The target is a Nostocaceae protein containing a putative NTP pyrophosphohydrolase MazG catalytic core domain.

Target sequence: MTPVVKPSSWLEKGIQLKKVNNINLFKITDELSDRMQELVDKKTADSQTPEEEAELEAIGELVIIVTYINGMIANEARESNEPGNRDMGIDRN

Starting nanobody, numbered sequentially along the chain: QLQLVESGGGLVQAGGSMRLSCAASRNIMFDTMGWHRQAPGKQRELVAKILDDIIDYADSVKGRFTISRDNTKNTVYLQMNSLKVEDTAVYYCVAERAFNLRLYWGQGTQVTVSS

Predicted starting complex, target first:
């Protein structure tokens, strides 16, 4: 039986807090970002193993959850300052 | 670096339809993608955003506009139906990258709705 990579498998090494414009948000670490890129490249080249396909799926789910939570944090901050106004994320470049 | 290029804008009569496309230079599978617009003399406003299958629309466009994405083409679409003169604006594709939390904006495409 092949071990199953779960979204929680990447919590400790893949997610960190970062202060962005005085708001604490969850950032993907370089380690997770590099692994995601490697898996995406293999998917594009149609060269993933079944284990790598499952790993990318698990990583994707974690990233989507984290991104959604960041959106809630940003919306809460924006609503505290400008009630009723909705916007996409924090405007940072 | 992520680059976004919008296309599909132009002139359309009220009541008509138009589809905007936004091509990304890199994989956007895990990013929040969206469309903003800015009419002359007005503030830029969110039109629609999509994260995986989680979609949100501005109240003014609900039921008329549909956002979608094709991750195999790194492309996001905005289907605009039942267009109104008030929809006239420059439409911008926007991405919030999950990995660095930065926003990337396209150059914009003009949509003009004539009565």
């Amino acid at each position: 039986m092949t071990p199953v990579v779960k979204p929680s498998s990447w919590l400790e090494k893949g997610i960190q807090l970062k202060k962005v414009n005085n708001i604490n948000l969850f950032k993907i670490t370089d380690e997770l970002s590099d692994r995601m890129q490697e898996l995406v490249d293999k998917k594009t080249a149609d060269s993933q193993t079944p284990e790598e396909e499952a790993e990318l799926e698990a990583i994707g789910e974690l990233v989507i959850i984290v991104t959604y939570i960041n959106g809630m944090i940003a919306n809460e901050a924006r609503e505290s300052n400008e009630p009723g106004n909705r916007d996409m994320g924090i405007d940072r470049n | 670096q992520l680059q976004l290029v919008e296309s599909g804008g132009g002139l359309v009569q009220a009541g008509g339809s138009m589809r905007l496309s936004c091509a990304a230079s890199r994989n956007i599978m895990f990013d929040t993608m969206g469309w903003h617009r800015q009419a002359p003399g007005k503030q830029r406003e969110l039109v629609a955003k999509i994260l995986d299958d989680i979609i949100d629309y501005a109240d003014s466009v609900k039921g008329r506009f549909t956002i979608s994405r094709d991750n195999t083409k790194n492309t996001v679409y905005l289907q605009m139906n039942s267009l109104k003169v008030e929809d006239t604006a420059v439409y911008y594709c926007v991405a919030e990258r999950a990995f660095n939390l930065r926003l990337y904006w396209g150059q914009g495409t003009q949509v003009t709705v004539s009565s």

All structures and effects described here come from computation, not from experiment.

Q: How do Thr32Leu and Leu101Tyr together affect the starting binder?

A: The design is predicted to underperform it. In the starting binder, CDR1's Thr32 rests against target Met88, and CDR3's Leu101 against target Leu25 and Lys27. The new design cannot be placed reliably on the target, so contacts do not explain the decline. The starting binder remains the parent, the best design so far and the base for the next.

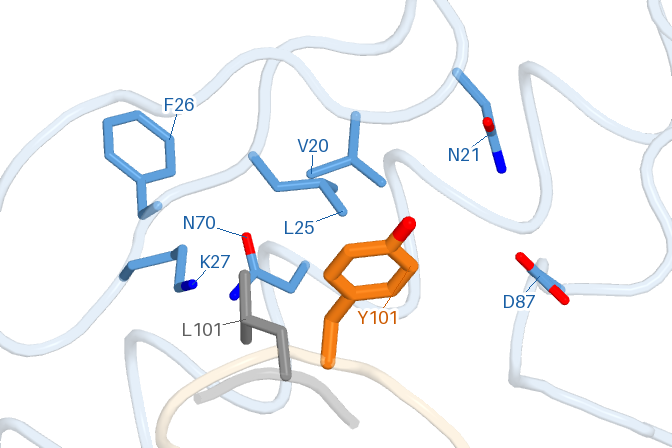
Leu101Tyr near target Leu25, Phe26 and Lys27, with the old side chain gray, the new one orange and target residues blue. Dashes in these pictures mark polar contacts in a single prediction; some don't hold up in repeat predictions, and the text doesn't count them.

Q: Is Leu103Tyr deleterious to binding?

A: Yes, it is predicted to be, and the parent stays. Binder Leu103, in CDR3, touches target Asp91 and forms a backbone hydrogen bond with target Asn93. A bulkier ring may fit poorly here, but the tyrosine design gives no trustworthy arrangement to inspect.

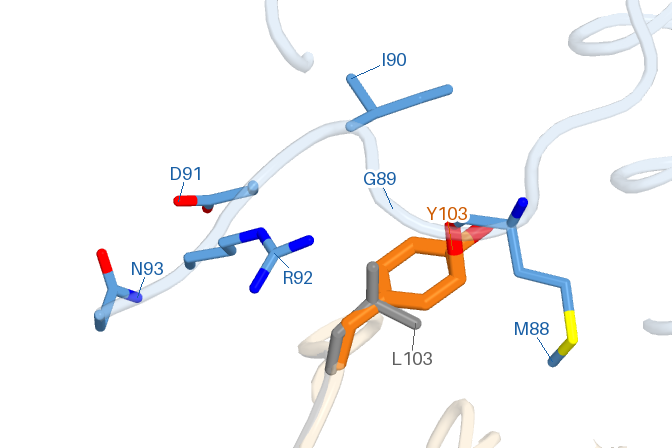
Leu103Tyr beside the target stretch from Met88 to Asn93.

Q: Could you say whether the binder attaches better with Thr32Leu alone?

A: Yes, it is modelled to attach better, and this design becomes the parent. Leucine keeps threonine's contact with target Met88 while offering a larger, wholly nonpolar surface, which plausibly suits methionine. Binder Leu46 also reaches Met88, and binder Phe99 gains a backbone hydrogen bond to target Lys27. This points to Leu101Tyr as the liability in the first design.

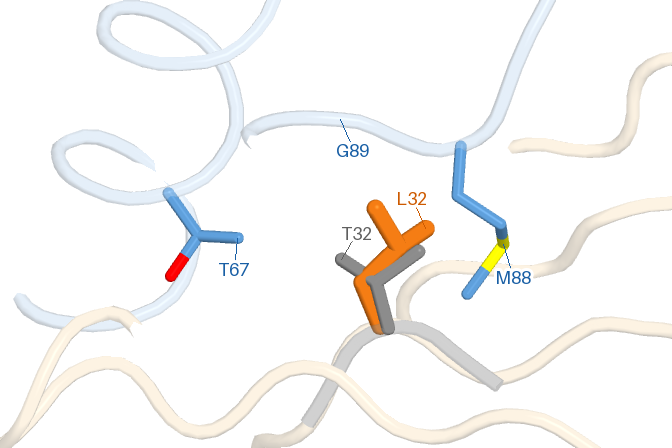
Thr32Leu with target Thr67, Met88 and Gly89.

Q: Should I expect Lys49Leu with Leu51Phe to boost binding?

A: No, expect a steep decline, so neither is kept. In the parent's CDR2, Lys49 hydrogen-bonds to the backbone of target Asp87, and Leu51 nestles against Ile64, Thr67 and Tyr68 on a target helix. A leucine side chain cannot make that bond, and phenylalanine may crowd the helix, but without a reliable model of the complex these are guesses.

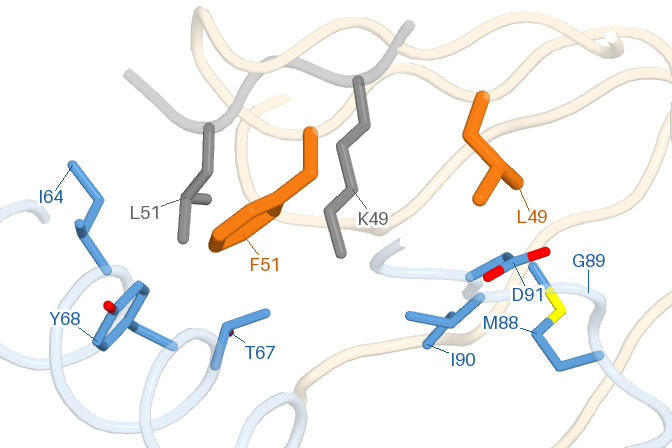
Leu51Phe and Lys49Leu with target Ile64, Thr67, Tyr68 and Ile90.

Q: If the parent acquires Val94Ala and Phe99Gly, which way does binding move?

A: Upward, by prediction, and both CDR3 replacements pass into the new parent. Binder Val94 touches target Met88, whereas alanine has no steady partner. Binder Phe99 lies against target Ser33 and has a backbone hydrogen bond to Lys27; glycine instead bonds backbone to backbone with Ile28 on a target strand.

Binder Leu32 also gains target Thr67, while binder His36 loses its hydrogen bond to target Asp87. Glycine's flexibility may help the loop meet the strand, though neither replacement can take sole credit.

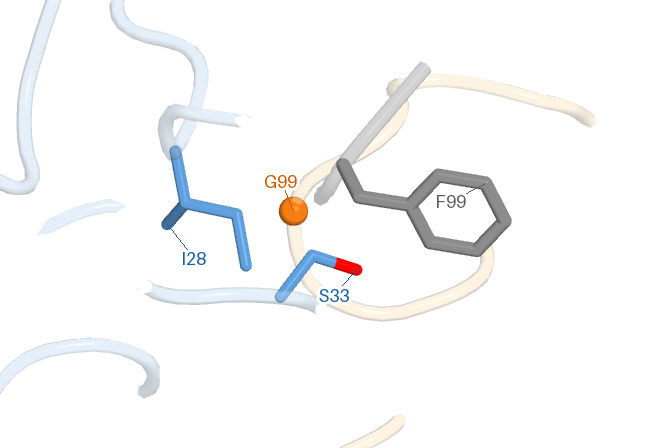
Phe99Gly with target Ile28 and Ser33.

Q: What's the binding verdict on Gly99Val with Leu101Phe?

A: Unfavorable: predicted binding is weaker, and the parent stands. Valine touches target Ser33 but lacks glycine's backbone bond to Ile28. Phenylalanine keeps leucine's contacts with target Leu25 and Lys27, trading Lys18 for Phe26, and binder Leu32 loses target Thr67. A stiffer loop at position 99 could be responsible, as could the larger ring at 101.

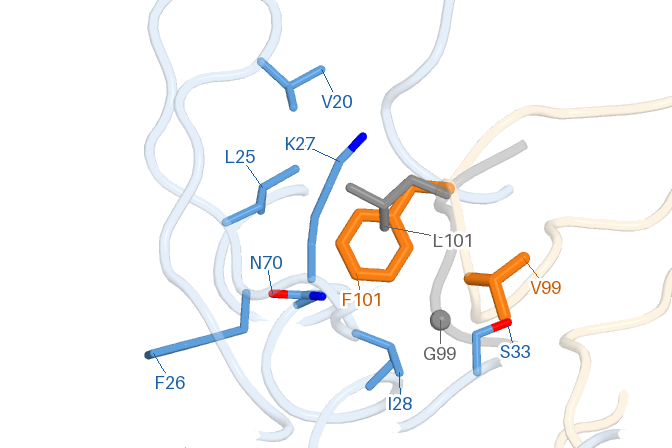
Leu101Phe and Gly99Val with target Leu25, Phe26, Lys27, Ile28 and Ser33.

Q: How does a design with Leu51Ile and Leu103His compare with the parent?

A: It is predicted to fall far short and is set aside. Isoleucine at binder position 51 holds target Ile64 and Thr67 but misses Tyr68. Binder Leu103 only grazes target Gly89 and Ile90, and histidine finds no lasting contact. Branching closer to the backbone may fit the helix less well, although the histidine could also contribute.

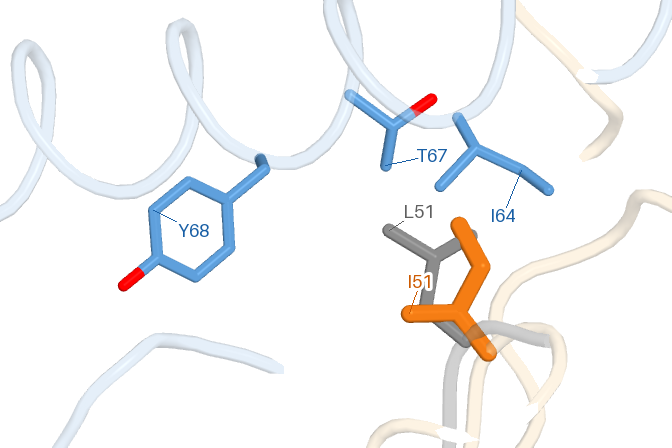
Leu51Ile with target Ile64, Thr67 and Tyr68.

Q: Does Gly34Trp harm binding?

A: Yes, the computed effect is harmful, so glycine stays. Binder Gly34, in CDR1, has no stable contact with the target, and tryptophan merely brushes target Arg92. These contacts explain little, though so large a ring may be hard to accommodate where there was no side chain.

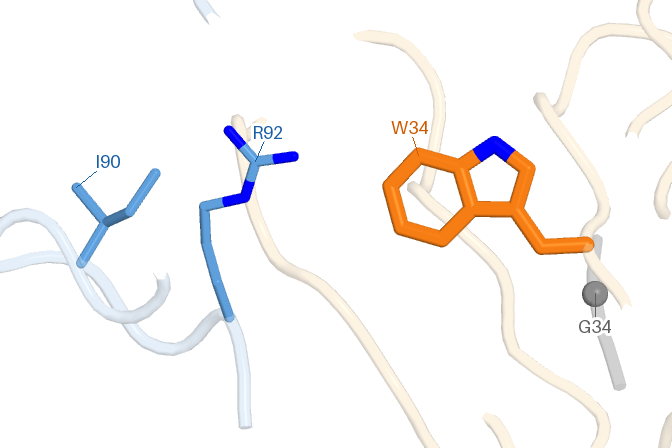
Gly34Trp with target Ile90 and Arg92.

Q: Does the binder attach better after Phe30Leu?

A: No, it is predicted to attach less well, and the parent is unchanged. Binder Phe30, in CDR1, lies against target Leu56 and Gly60, whereas leucine meets Met36 instead. Binder Leu51 loses target Tyr68, and new hydrogen bonds from binder Arg97 and Gly99 to target Gln37 and Thr67, respectively, do not compensate. A glycine in a helix leaves a shallow hollow that a flat ring may cover particularly well.

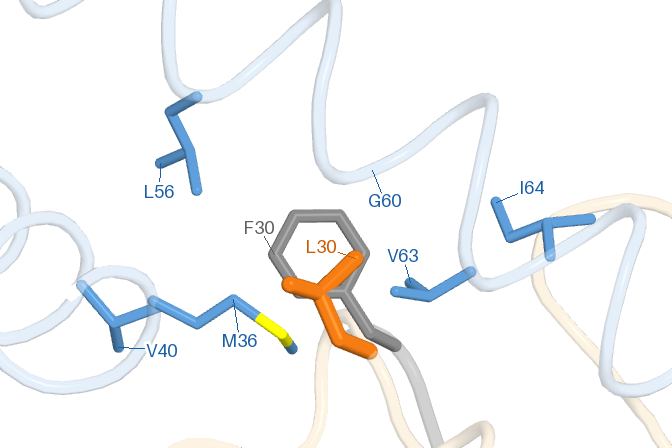
Phe30Leu with target Met36, Leu56 and Gly60.

Q: Should I expect a boost from Asn27Trp and Asn100Trp?

A: No, expect essentially no change; neither is carried forward. In CDR1, Trp27 keeps asparagine's contact with target Val40, adds Met36 and hydrogen-bonds to Gln37. In CDR3, where Asn100 just skims target Lys27, Trp100 meets Ile28, Ser33 and Met36, with a hydrogen bond to Ser33.

Binder Phe30 gains target Ile64, but binder Met29 and Leu32 lose target Lys43 and Thr67, respectively. The gains and losses may simply cancel.

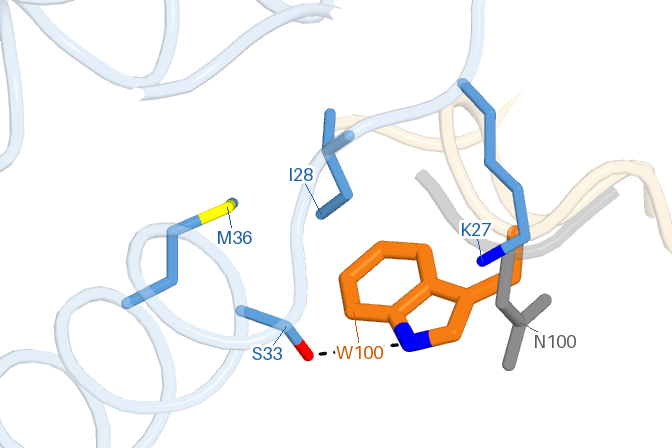
Asn100Trp with target Lys27, Ile28, Ser33 and Met36.

Q: Suppose the parent takes on Met29Phe and Lys49Glu: where does binding go?

A: Sharply downward in the prediction, so both are dropped. Binder Met29, in CDR1, leans on target Lys43, while binder Lys49 has no steady target partner in this parent. The new design has no dependable placement, leaving it unclear whether the rigid ring, the charge reversal or both are at fault.

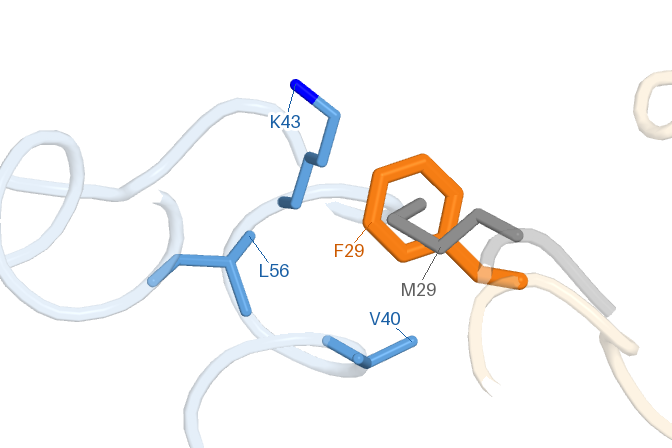
Met29Phe with target Val40, Lys43 and Leu56.

Q: What's the verdict on Ala94Val with Arg102Glu?

A: Favorable: predicted binding is stronger, and this design is the new parent. Restoring valine at binder position 94 gives a nonpolar contact with target Ile90 that alanine lacks, and binder Asn100 gains a hydrogen bond to target Lys27. CDR3 position 102 makes no steady contact as either arginine or glutamate. Its negative charge might suit the target's lysines at a distance, but the two effects cannot be separated.

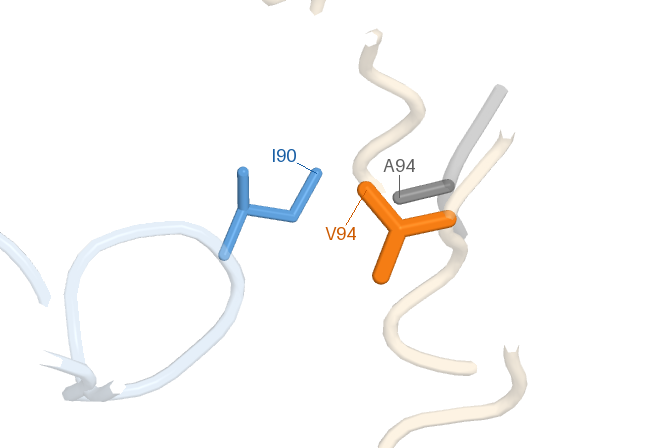
Ala94Val with target Ile90.

Q: How do Phe30Leu and Lys49Arg together measure up against the parent?

A: They are predicted to underperform it by a wide margin and are not kept. Binder position 30 leaves target Leu56 and Gly60 for Met36 and Val40, and arginine loses the contact that Lys49 now makes with target Ile90. The whole binder shifts, its Ala98 gaining target Val63 and its Leu51 losing target Tyr68. Phe30Leu is unfavorable alone in an earlier parent, and arginine may add to the cost.

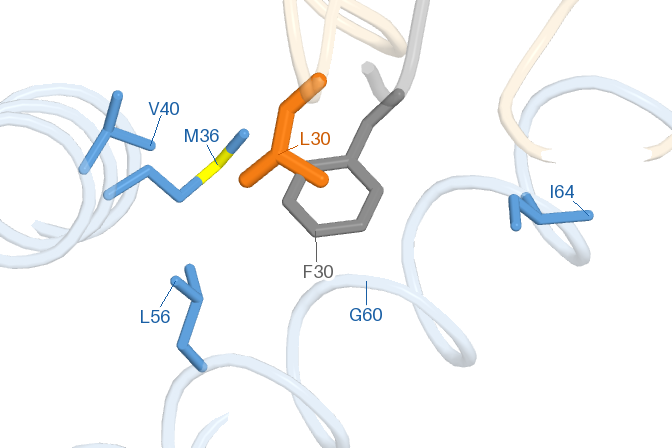
Phe30Leu amid target Met36, Val40, Leu56, Gly60 and Ile64.

Q: Is Asn27Gln with Leu101Gln deleterious?

A: Yes, severely so by prediction, and the parent holds. Binder position 27 touches target Val40 either way. Binder Leu101 spans target Lys18, Leu25 and Lys27, while glutamine retains only Leu25. Binder Phe30 and Ala98 pick up target Ile64 and Val63, but binder Leu32 loses target Thr67. Lysines have long hydrocarbon stems, so this strand surface probably suits leucine better than a polar amide.

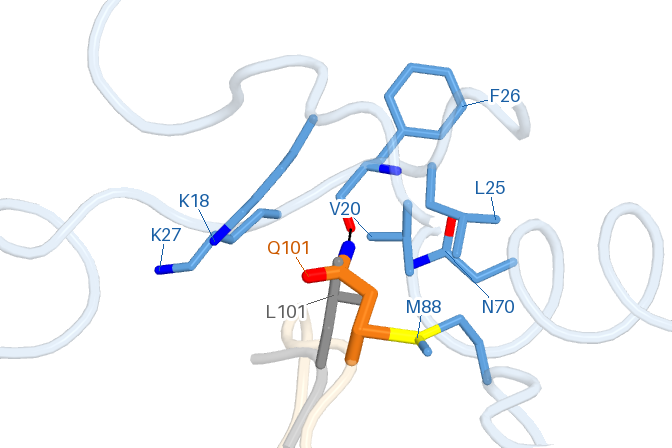
Leu101Gln with target Lys18, Val20, Leu25 and Lys27.

Q: Can you tell me whether Asn100His and Leu101Asp make the binder attach better?

A: No, the modelled attachment is much poorer, and both are discarded. Histidine gives up asparagine's hydrogen bond to target Lys27 for glancing contacts. Aspartate forms a salt bridge with target Lys18 and touches Val20, but loses leucine's hold on Leu25 and Lys27. Binder Leu32 again loses target Thr67. The new charge pair apparently cannot repay these losses.

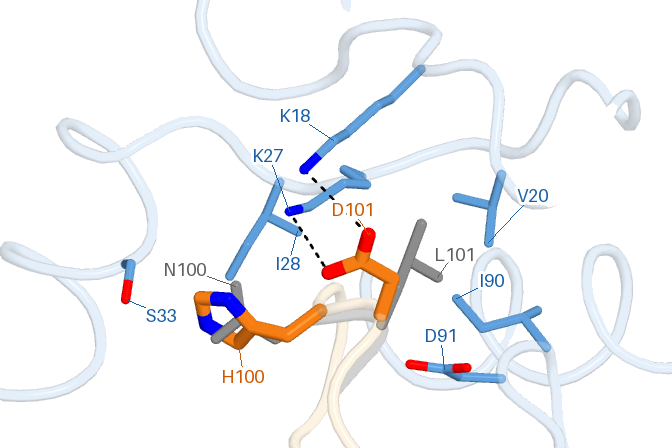
Leu101Asp and Asn100His with target Lys18, Val20, Lys27 and Ile28.

Q: Is Phe30Ile likely to boost binding?

A: No, expect a large decline, so phenylalanine remains. Like leucine, isoleucine touches target Met36 instead of Leu56 and Gly60, and binder Arg97 gains a hydrogen bond to target Gln37. Both aliphatic replacements fall short on their own, suggesting that this site needs the ring's reach and shape as well as its nonpolar character.

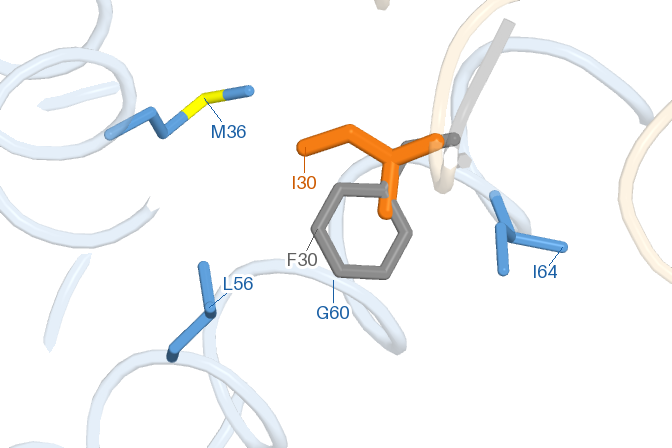
Phe30Ile with target Met36, Leu56, Gly60 and Ile64.

Q: If Leu32Ile enters the parent, in which direction does binding move?

A: A long way down, according to the prediction, and leucine is retained. Both isomers touch target Thr67 and Ile90, so the difference appears elsewhere: binder Leu51 and Ile54 both lose target Tyr68, while binder Phe30 and Ala98 gain target Val40 and Val63. The altered branching may nudge CDR2 away from the tyrosine.

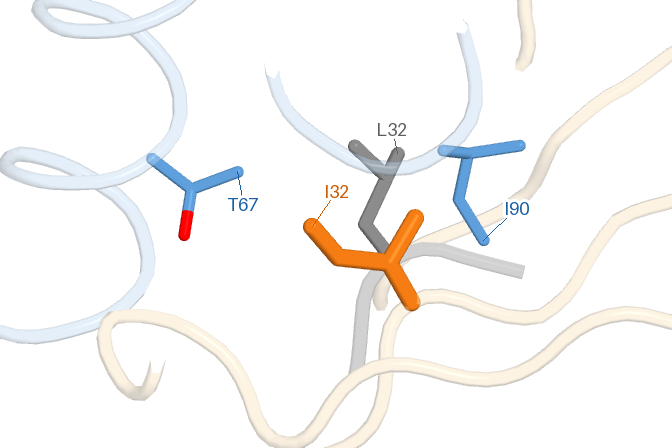
Leu32Ile with target Thr67 and Ile90.

Q: What's the binding verdict on Gly34Val with Leu103Asn?

A: Unfavorable: computed binding weakens, and neither is adopted. Valine loses glycine's faint contact with target Ile90, and binder position 103 moves from target Gly89 to Ile90. The binder's framework His36 loses Ile90, and its Asn100 loses the hydrogen bond to target Lys27. Either replacement could be disturbing the fit around this target loop.

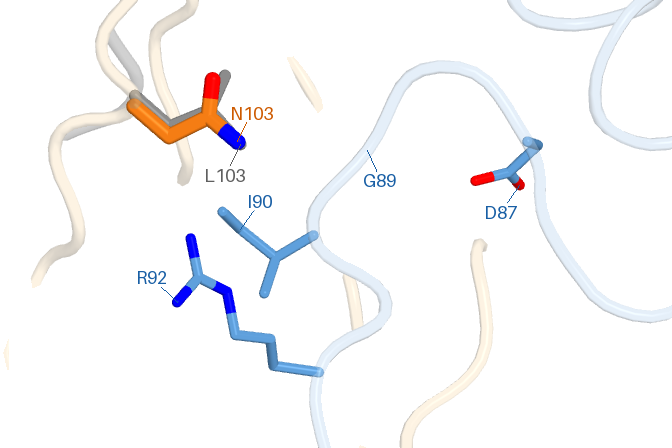
Leu103Asn with target Asp87, Gly89, Ile90 and Arg92.

The best design overall differs from the start by Thr32Leu, Phe99Gly and Arg102Glu, with position 94 back at valine. It is predicted to bind far better than the starting nanobody, and its interface is modelled with moderate confidence.

Best design: QLQLVESGGGLVQAGGSMRLSCAASRNIMFDLMGWHRQAPGKQRELVAKILDDIIDYADSVKGRFTISRDNTKNTVYLQMNSLKVEDTAVYYCVAERAGNLELYWGQGTQVTVSS

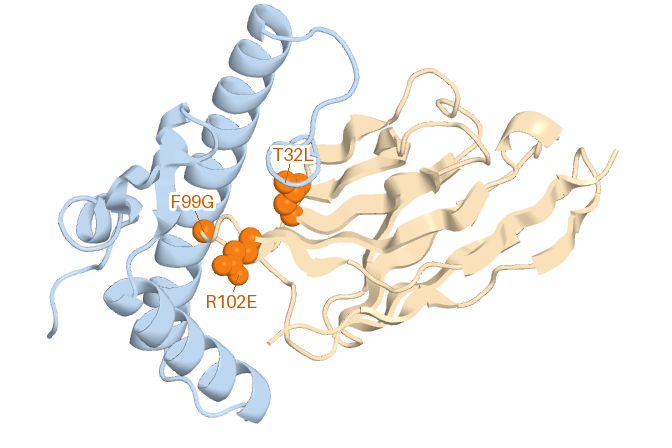
The whole final complex, with the target pale blue, the binder pale orange and side chains that differ from the start as orange spheres.

The predictions favor a binder that meets this target's helices with precisely shaped nonpolar side chains. The clearest cases are binder Phe30 over target Leu56 and Gly60, and binder Leu32 against target Thr67 and Ile90. Binder Leu51 and Ile54 cover target Tyr68, and designs that lose contact there consistently fare worse.

Along the target's strands, the favored CDR3 has a flexible Gly99 bonding to the backbone of target Ile28, Asn100 hydrogen-bonding to target Lys27, and a nonpolar Leu101 across target Lys18, Leu25 and Lys27. Binder Val94, His36 and Lys49 gather around Ile90 in the target's loop, with binder Leu103 against target Gly89. These preferences, like that for binder Glu102, are less certain because they rest mostly on paired replacements or contacts alone.

The predictions argue against aliphatic substitutes for binder Phe30, isoleucine at 32 and tryptophan at 34. More tentatively, they disfavor replacing Lys49 or Leu51, or putting polar or aromatic residues at 101. An added hydrogen bond, salt bridge or large ring is not expected to help when it costs the packing already in place.